Target, the toxin HicA from Coriobacteriia (possibly a single domain of it): MVKRREVIDCLRRAGLHPTGGTNHEHWTDGTHFTQVPRHREISNQLFARIKRQAGITDETRDDEHVLHG

Starting design, an 81-residue minibinder: SELAELQDFPPEHAEEVSEILDLLNEIMSKNFSVAELKIMEEKLLREVRKKIKNMSPKDQEKMLRFIRVAFRRAREAKAAA

Here is the predicted structure of the unmutated complex.
Amino acid sequence: MVKRREVIDCLRRAGLHPTGGTNHEHWTDGTHFTQVPRHREISNQLFARIKRQAGITDETRDDEHVLHG
Amino acid sequence: SELAELQDFPPEHAEEVSEILDLLNEIMSKNFSVAELKIMEEKLLREVRKKIKNMSPKDQEKMLRFIRVAFRRAREAKAAA
Repeated sequence: MVKRREVIDCLRRAGLHPTGGTNHEHWTDGTHFTQVPRHREISNQLFARIKRQAGITDETRDDEHVLHG
Repeated sequence: SELAELQDFPPEHAEEVSEILDLLNEIMSKNFSVAELKIMEEKLLREVRKKIKNMSPKDQEKMLRFIRVAFRRAREAKAAA
């Protein structure tokens, strides 16, 4: 689990802005669209989906360790 | 701001909304012309209608209007460029 504040900080750093929403807060930079629930804690799986929808690719470097030859 | 008013969906539908945003983001990431965007809008609306059948009529209307507004803005941005 991650805190909602950490998710929001991540989106803001990537240049997204909130556009409102009562149940889920919607975020966009005009080209990417994602939604953030208003729960205090967000699952790691949901956070990964939010980052993918926002165009944030910080996980691409983790796959090189498996196939070292 | 129009998009903000149209995006207040119940949390029990979050997965369907997320899947629709995935489809929308894919279309918006491509460099489609105004004419192509009109075609893609109708294709997306057809798929979205299938995905939202279990939502209330009010939520279905909201989702469809959100899609139409998003495509209208995209076409306007293309026409201005």

The site on HicA centers on a strand carrying Phe33, Thr34 and Gln35. It extends to the strand residues Thr19 and His26, the loop between them, and a helix bearing Arg49, Arg52 and Gln53.

The binder's first helix lays Leu21, Leu24 and Asn25 against target Phe33, while its Glu15 forms a salt bridge with target Arg49 and its Ser18 and Asp22 hydrogen-bond to target Gln53. Ahead of that helix, a binder loop reaches target Thr22, Asn23 and His26.

Nothing here is measured in a lab: the structures are computed, and each outcome reflects how a prediction model rates the interface. Every candidate mutates the binder and is compared with the running best, initially the starting design.

## Candidate 1: M28L

Met28, in the binder's first helix, grazes target Thr31. With M28L, predicted affinity is about the same, and the mutation is not kept. Leucine rests against target Thr31 and Phe33, but the added contact brings no clear benefit.

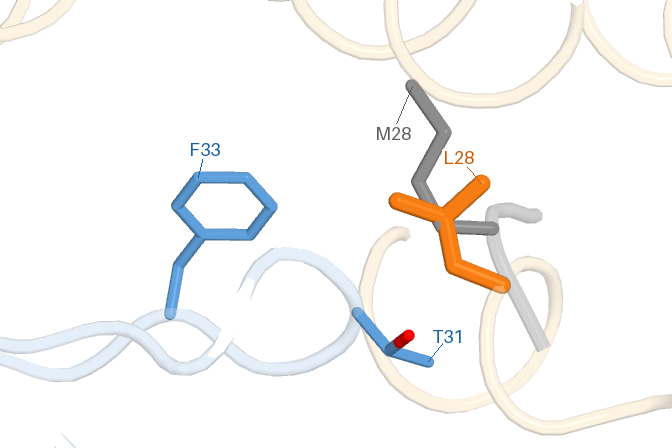
M28L beside target Thr31 and Phe33, with the old side chain in gray, the new one in orange and target residues in blue. Only one of the repeated predictions is pictured each time, with dashes for its possible hydrogen bonds; the text goes by what most predictions agree on, which may be fewer bonds.

## Candidate 2: A74R

Ala74, in the binder's third helix, has no consistent contact with HicA. A74R is computed to be neutral and is left behind. The arginine only brushes target Thr31, probably too lightly to matter.

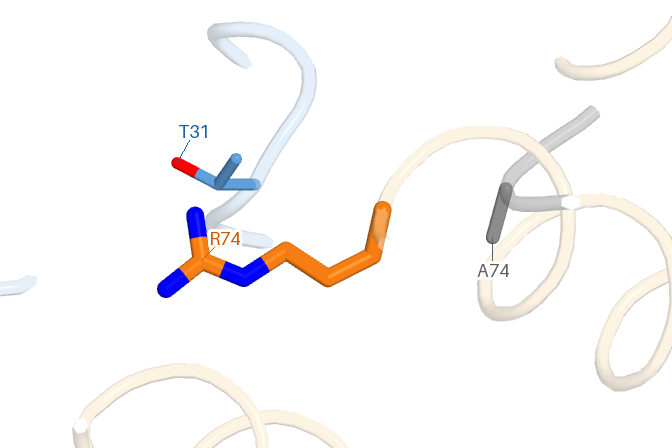
A74R with target Thr31.

## Candidate 3: D8P

The binder's loop residue Asp8 lies against target Thr22 and hydrogen-bonds to the backbones and side chains of Thr22 and Asn23. D8P underperforms in silico, and the binder can no longer be placed with confidence. Proline cannot make those side-chain bonds and also restricts the backbone, either of which could unsettle the loop.

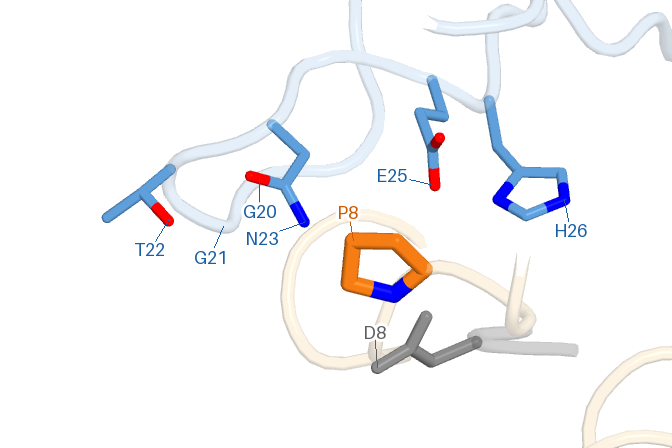
D8P with the target stretch around Thr22, Asn23 and His26.

## Candidate 4: L21R

From the binder's first helix, Leu21 presses on target Phe33, Thr34 and Gln35. Predicted affinity falls with L21R. No reliable binding arrangement emerges, plausibly because a long, charged side chain suits this close-fitting spot less well than a nonpolar one.

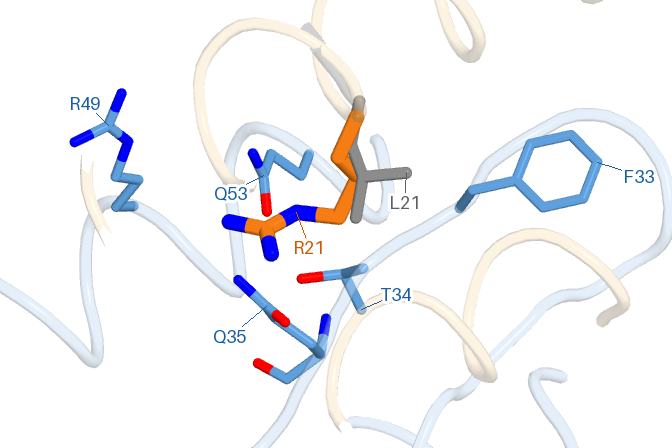
L21R laid onto the earlier design's pose, with target Phe33, Thr34, Gln35, Arg49 and Gln53.

## Candidate 5: L3F

Leu3, in the binder's opening loop, makes glancing contact with target Phe33. L3F outperforms the starting design in silico and becomes the running best. The ring lies against both Thr19 and Phe33 of the target, suggesting that it spans a gap leucine cannot. Binder Gln7 also gains a hydrogen bond to target Thr19, while binder Asp8 loses one to the target's Asn23 backbone.

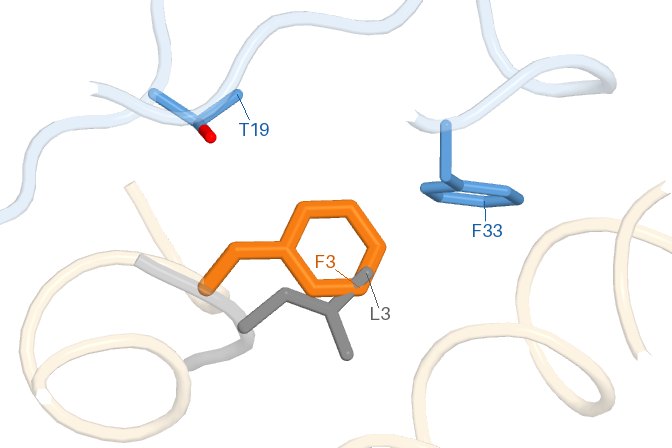
L3F with target Thr19 and Phe33.

## Candidate 6: Q7N

In the same loop, Gln7 hydrogen-bonds to target Thr19 and His26 and leans on the histidine. Q7N brings a predicted gain and is carried forward. Asparagine keeps the Thr19 bond, a backbone bond to His26 and the contact with that residue, but gives up the side-chain bond to it. The contacts alone do not explain the gain, though a shorter side chain may cost less to hold still.

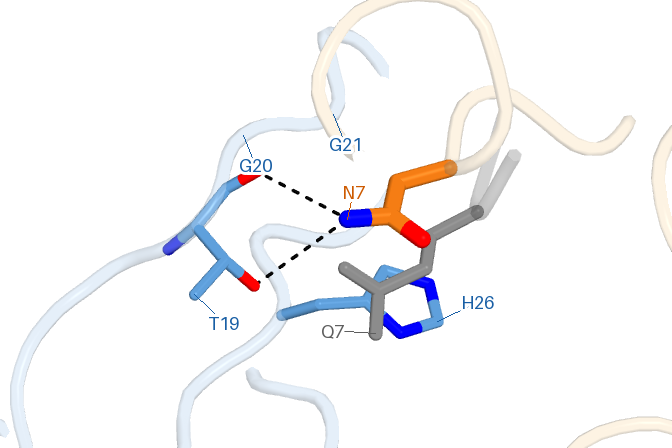
Q7N with target Thr19, Gly20, Gly21 and His26.

## Candidate 7: L24E

Leu24, in the binder's first helix, sits against target Phe33. L24E is computed to be strongly unfavorable, and the binder's placement becomes uncertain. Burying a carboxylate against an aromatic ring would strip it of water with little in return, a likely source of the penalty.

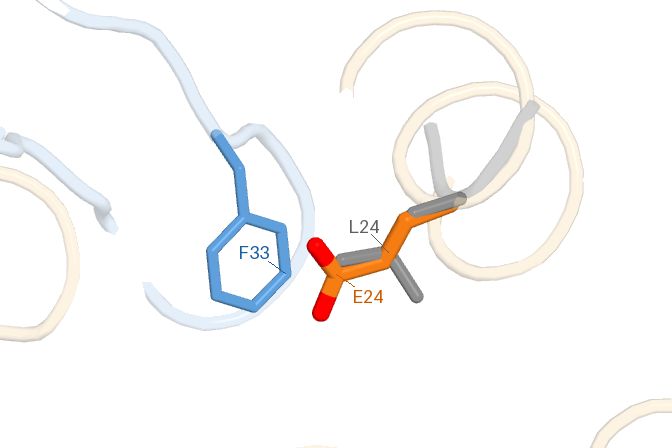
L24E laid onto the earlier design's pose, with target Phe33.

## Candidate 8: F3L and A74K

F3L reverts the binder's Phe3, which rests on target Thr19, while A74K replaces a third-helix alanine with no regular partner. Together they cause a large predicted loss. Leu3 only skims target Thr19 and Phe33, although Lys74 hydrogen-bonds to target Thr31 and binder Asp8 gains contact with target Gly21. Losing the ring is a plausible cause, but this pair does not separate the two effects.

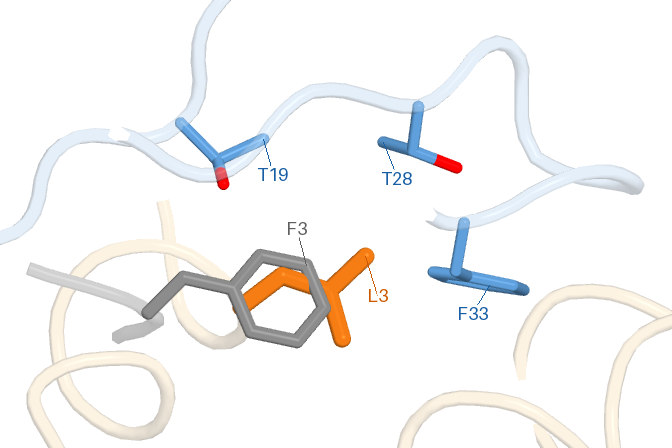
F3L with target Thr19, Thr28 and Phe33.

## Candidate 9: D8N

D8N removes the charge from binder Asp8, which hydrogen-bonds to target Thr22 and Asn23, while nearly preserving its shape. Predicted affinity falls sharply. Asparagine still bonds to Thr22 but loses its snug fit there and its bonds to Asn23. Taken with D8P, this suggests that the target loop favors a carboxylate, whose oxygens can both accept hydrogen bonds.

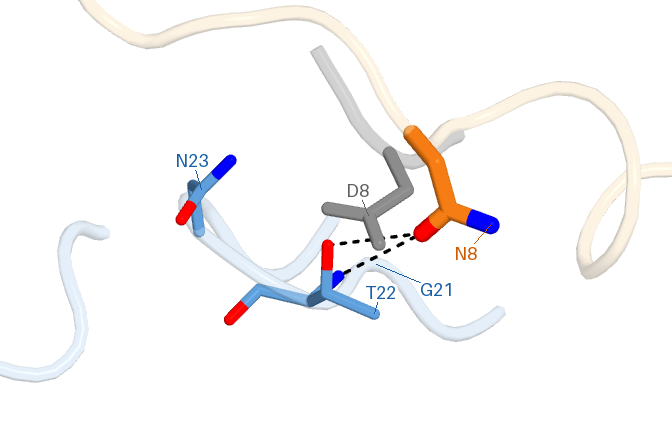
D8N with target Gly21, Thr22 and Asn23.

## Candidate 10: A14Q

Ala14, early in the binder's first helix, hydrogen-bonds through its backbone to target Gln35. A14Q is expected to hurt considerably. Glutamine touches target His24 and bonds to Gln35, so the contacts give no obvious reason. The position may simply favor a small residue.

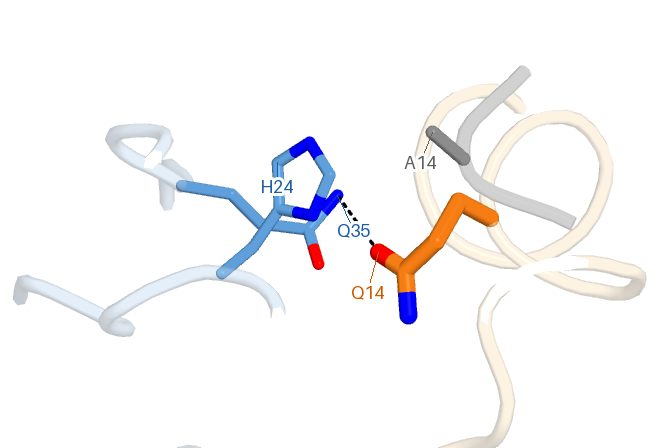
A14Q with target His24 and Gln35.

## Candidate 11: P10I

Pro10, in the binder's loop, just reaches target Asn23. P10I underperforms by a wide margin in silico. Isoleucine finds no lasting contact, the binder shifts, and its Asn7 loses hold of target Thr19 and His26. Proline's rigidity probably shapes the loop so that its neighbors can reach HicA.

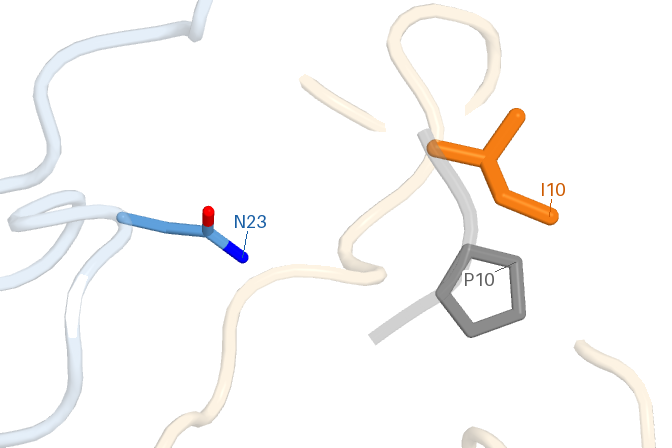
P10I with target Asn23.

## Candidate 12: A70L

Ala70 meets target Phe33 from the binder's third helix. The predicted loss from A70L is large. Leucine still touches Phe33, but contacts change elsewhere: binder Asn7 picks up target Gly20 and Gly21 and drops its backbone bond to His26, while binder Asp8 no longer nestles against target Thr22. The extra bulk may push the interface out of alignment.

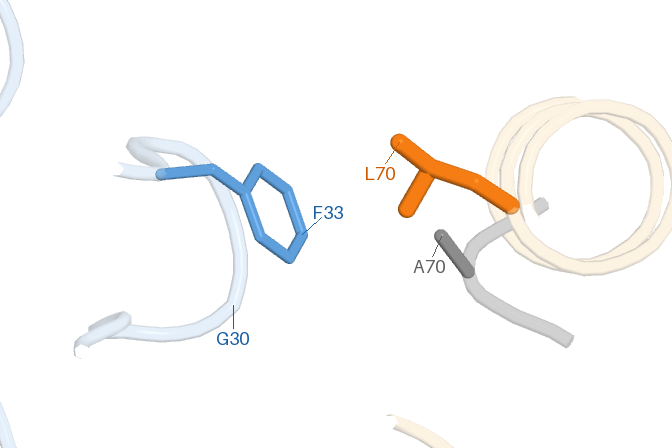
A70L with target Gly30 and Phe33.

## Candidate 13: P11A and M28L

The binder's loop residue Pro11 lightly touches target Asn23 and His24, and its helical Met28 now rests on target Thr31. With P11A and M28L together, predicted affinity rises, and both enter the running best. Ala11 grazes Asn23, while Leu28 settles against target Phe33. A more adaptable loop and better nonpolar contact could each contribute. M28L was neutral in the starting design and P11A is untested alone, so neither can take sole credit.

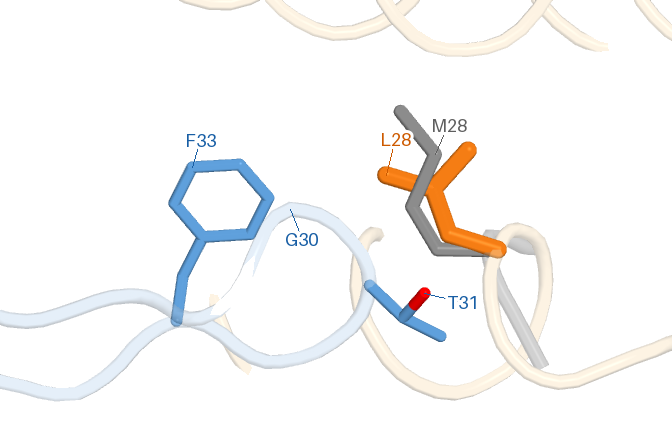
M28L with target Gly30, Thr31 and Phe33.

## Candidate 14: N31G and A74R

Neither Asn31, in a binder loop, nor Ala74, in the third helix, holds a contact with HicA. Combining N31G and A74R leaves predicted affinity essentially unchanged, so neither is kept. Gly31 stays clear of the target and Arg74 again skims target Thr31, consistent with both being peripheral.

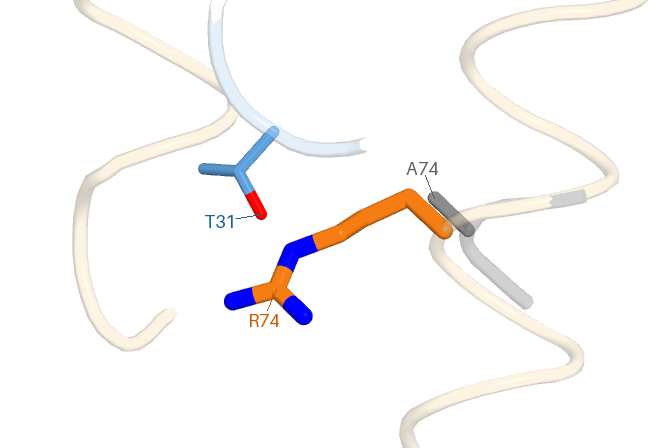
A74R with target Thr31.

## Candidate 15: E16T

Glu16 belongs to the binder's first helix but has no steady partner on HicA. E16T performs about as well as the running best in silico and is not adopted. Threonine finds no partner either, which probably explains the indifference.

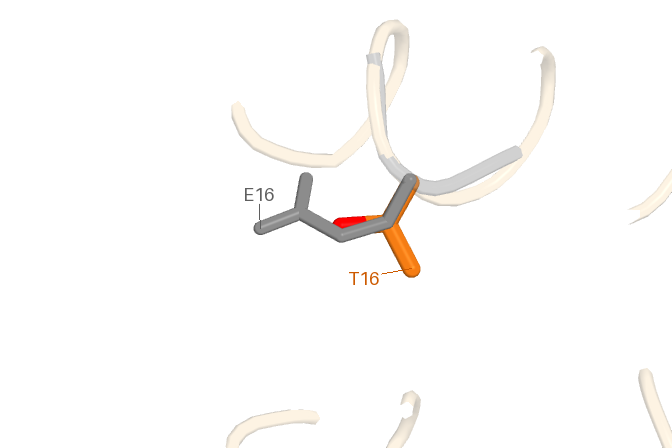
E16T, with no target residue close enough to be drawn.

## Candidate 16: F3V

The binder's Phe3 bridges target Thr19 and Phe33. F3V is computed to be highly unfavorable. Valine only brushes Thr19, and binder Asp8 loses its close fit against target Thr22 and its bond to that residue's backbone. A short side chain here seems to loosen the loop further along.

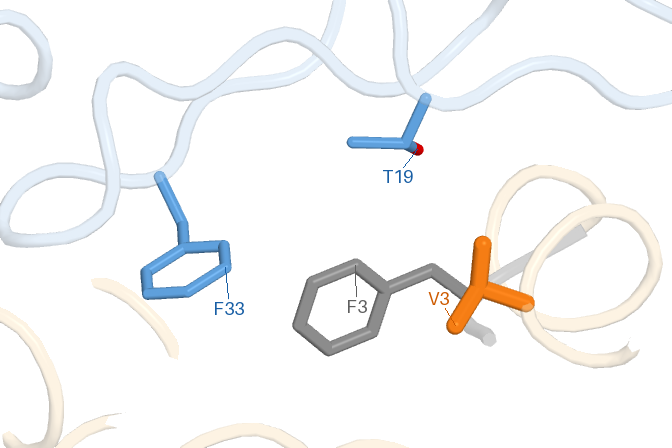
F3V with target Thr19 and Phe33.

## Candidate 17: L28Y

Leu28, late in the binder's first helix, contacts target Phe33. L28Y brings a predicted loss. Tyrosine reaches both Thr31 and Phe33 of the target, so lack of contact is no explanation. Its rigid, hydroxyl-tipped ring may fit less comfortably than leucine or methionine.

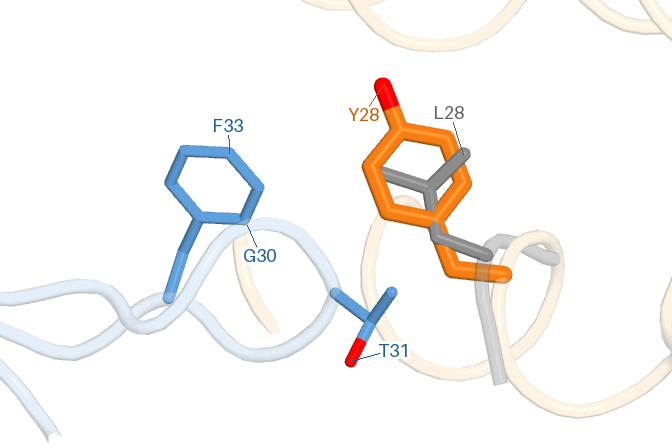
L28Y with target Gly30, Thr31 and Phe33.

## Candidate 18: F3L

F3L, this time alone, replaces the binder ring that lies across target Thr19 and Phe33. Predicted affinity falls steeply. Leucine retains Phe33 but misses Thr19. Removing the ring is thus costly even without A74K, and the results for leucine and valine suggest that this position needs reach as well as hydrophobicity.

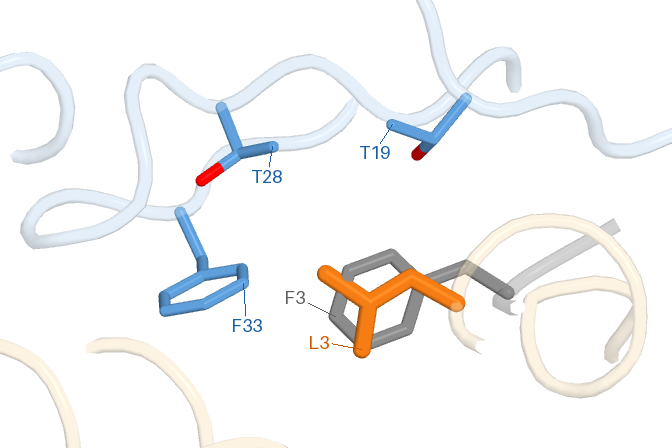
F3L with target Thr19, Thr28 and Phe33.

## Candidate 19: P10L

The binder's loop residue Pro10 has only faint contact with target Asn23. P10L is expected to hurt greatly, and it yields no dependable arrangement of the complex. As with isoleucine, the likely problem is the loss of proline's constraint on the backbone.

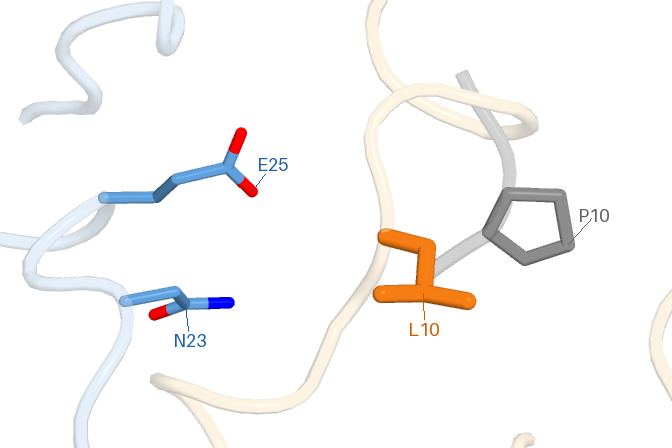
P10L with target Asn23 and Glu25.

## The overall best design

Candidate 13 is the overall best. It carries L3F, Q7N, P11A and M28L, far outperforms the starting design in silico, and has a confidently predicted interface.

Its sequence: SEFAELNDFPAEHAEEVSEILDLLNEILSKNFSVAELKIMEEKLLREVRKKIKNMSPKDQEKMLRFIRVAFRRAREAKAAA

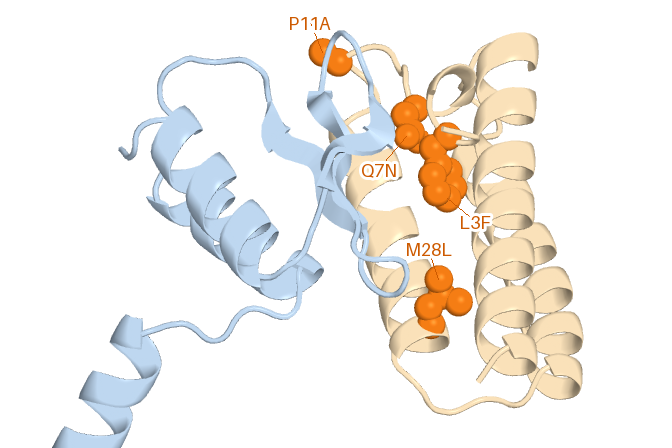
The final complex, with the target in pale blue, the binder in pale orange and side chains that differ from the start as orange spheres.

## What HicA wants from a binder

The predictions favor a closely fitted, largely nonpolar shell around target Phe33, built from binder Phe3, Leu21, Leu24, Leu28, Phe66 and Ala70. Size matters within it: position 3 does best with an aromatic ring that also reaches target Thr19, position 28 with leucine over tyrosine, and position 70 with alanine over leucine.

In the binder's opening loop, they favor Asn7 for hydrogen bonds to target Thr19 and His26, Asp8 for a carboxylate at target Thr22, and Pro10, apparently for shape. The best design also has polar anchors along its first helix. Its Glu15 and Asp22 form salt bridges with target Arg49 and Arg52, its Ser18, Asp22 and Asn25 bond to target Gln53, and its Ala14 backbone bonds to target Gln35. Of these anchors only Ala14 is varied, so the case for the rest comes from the modelled structure alone.

The changes tried at binder positions 16, 31 and 74 offer no predicted gain. The predictions argue against charge at 21 or 24, added bulk at 14 or 70, a smaller side chain at 3, and replacing Asp8 or Pro10.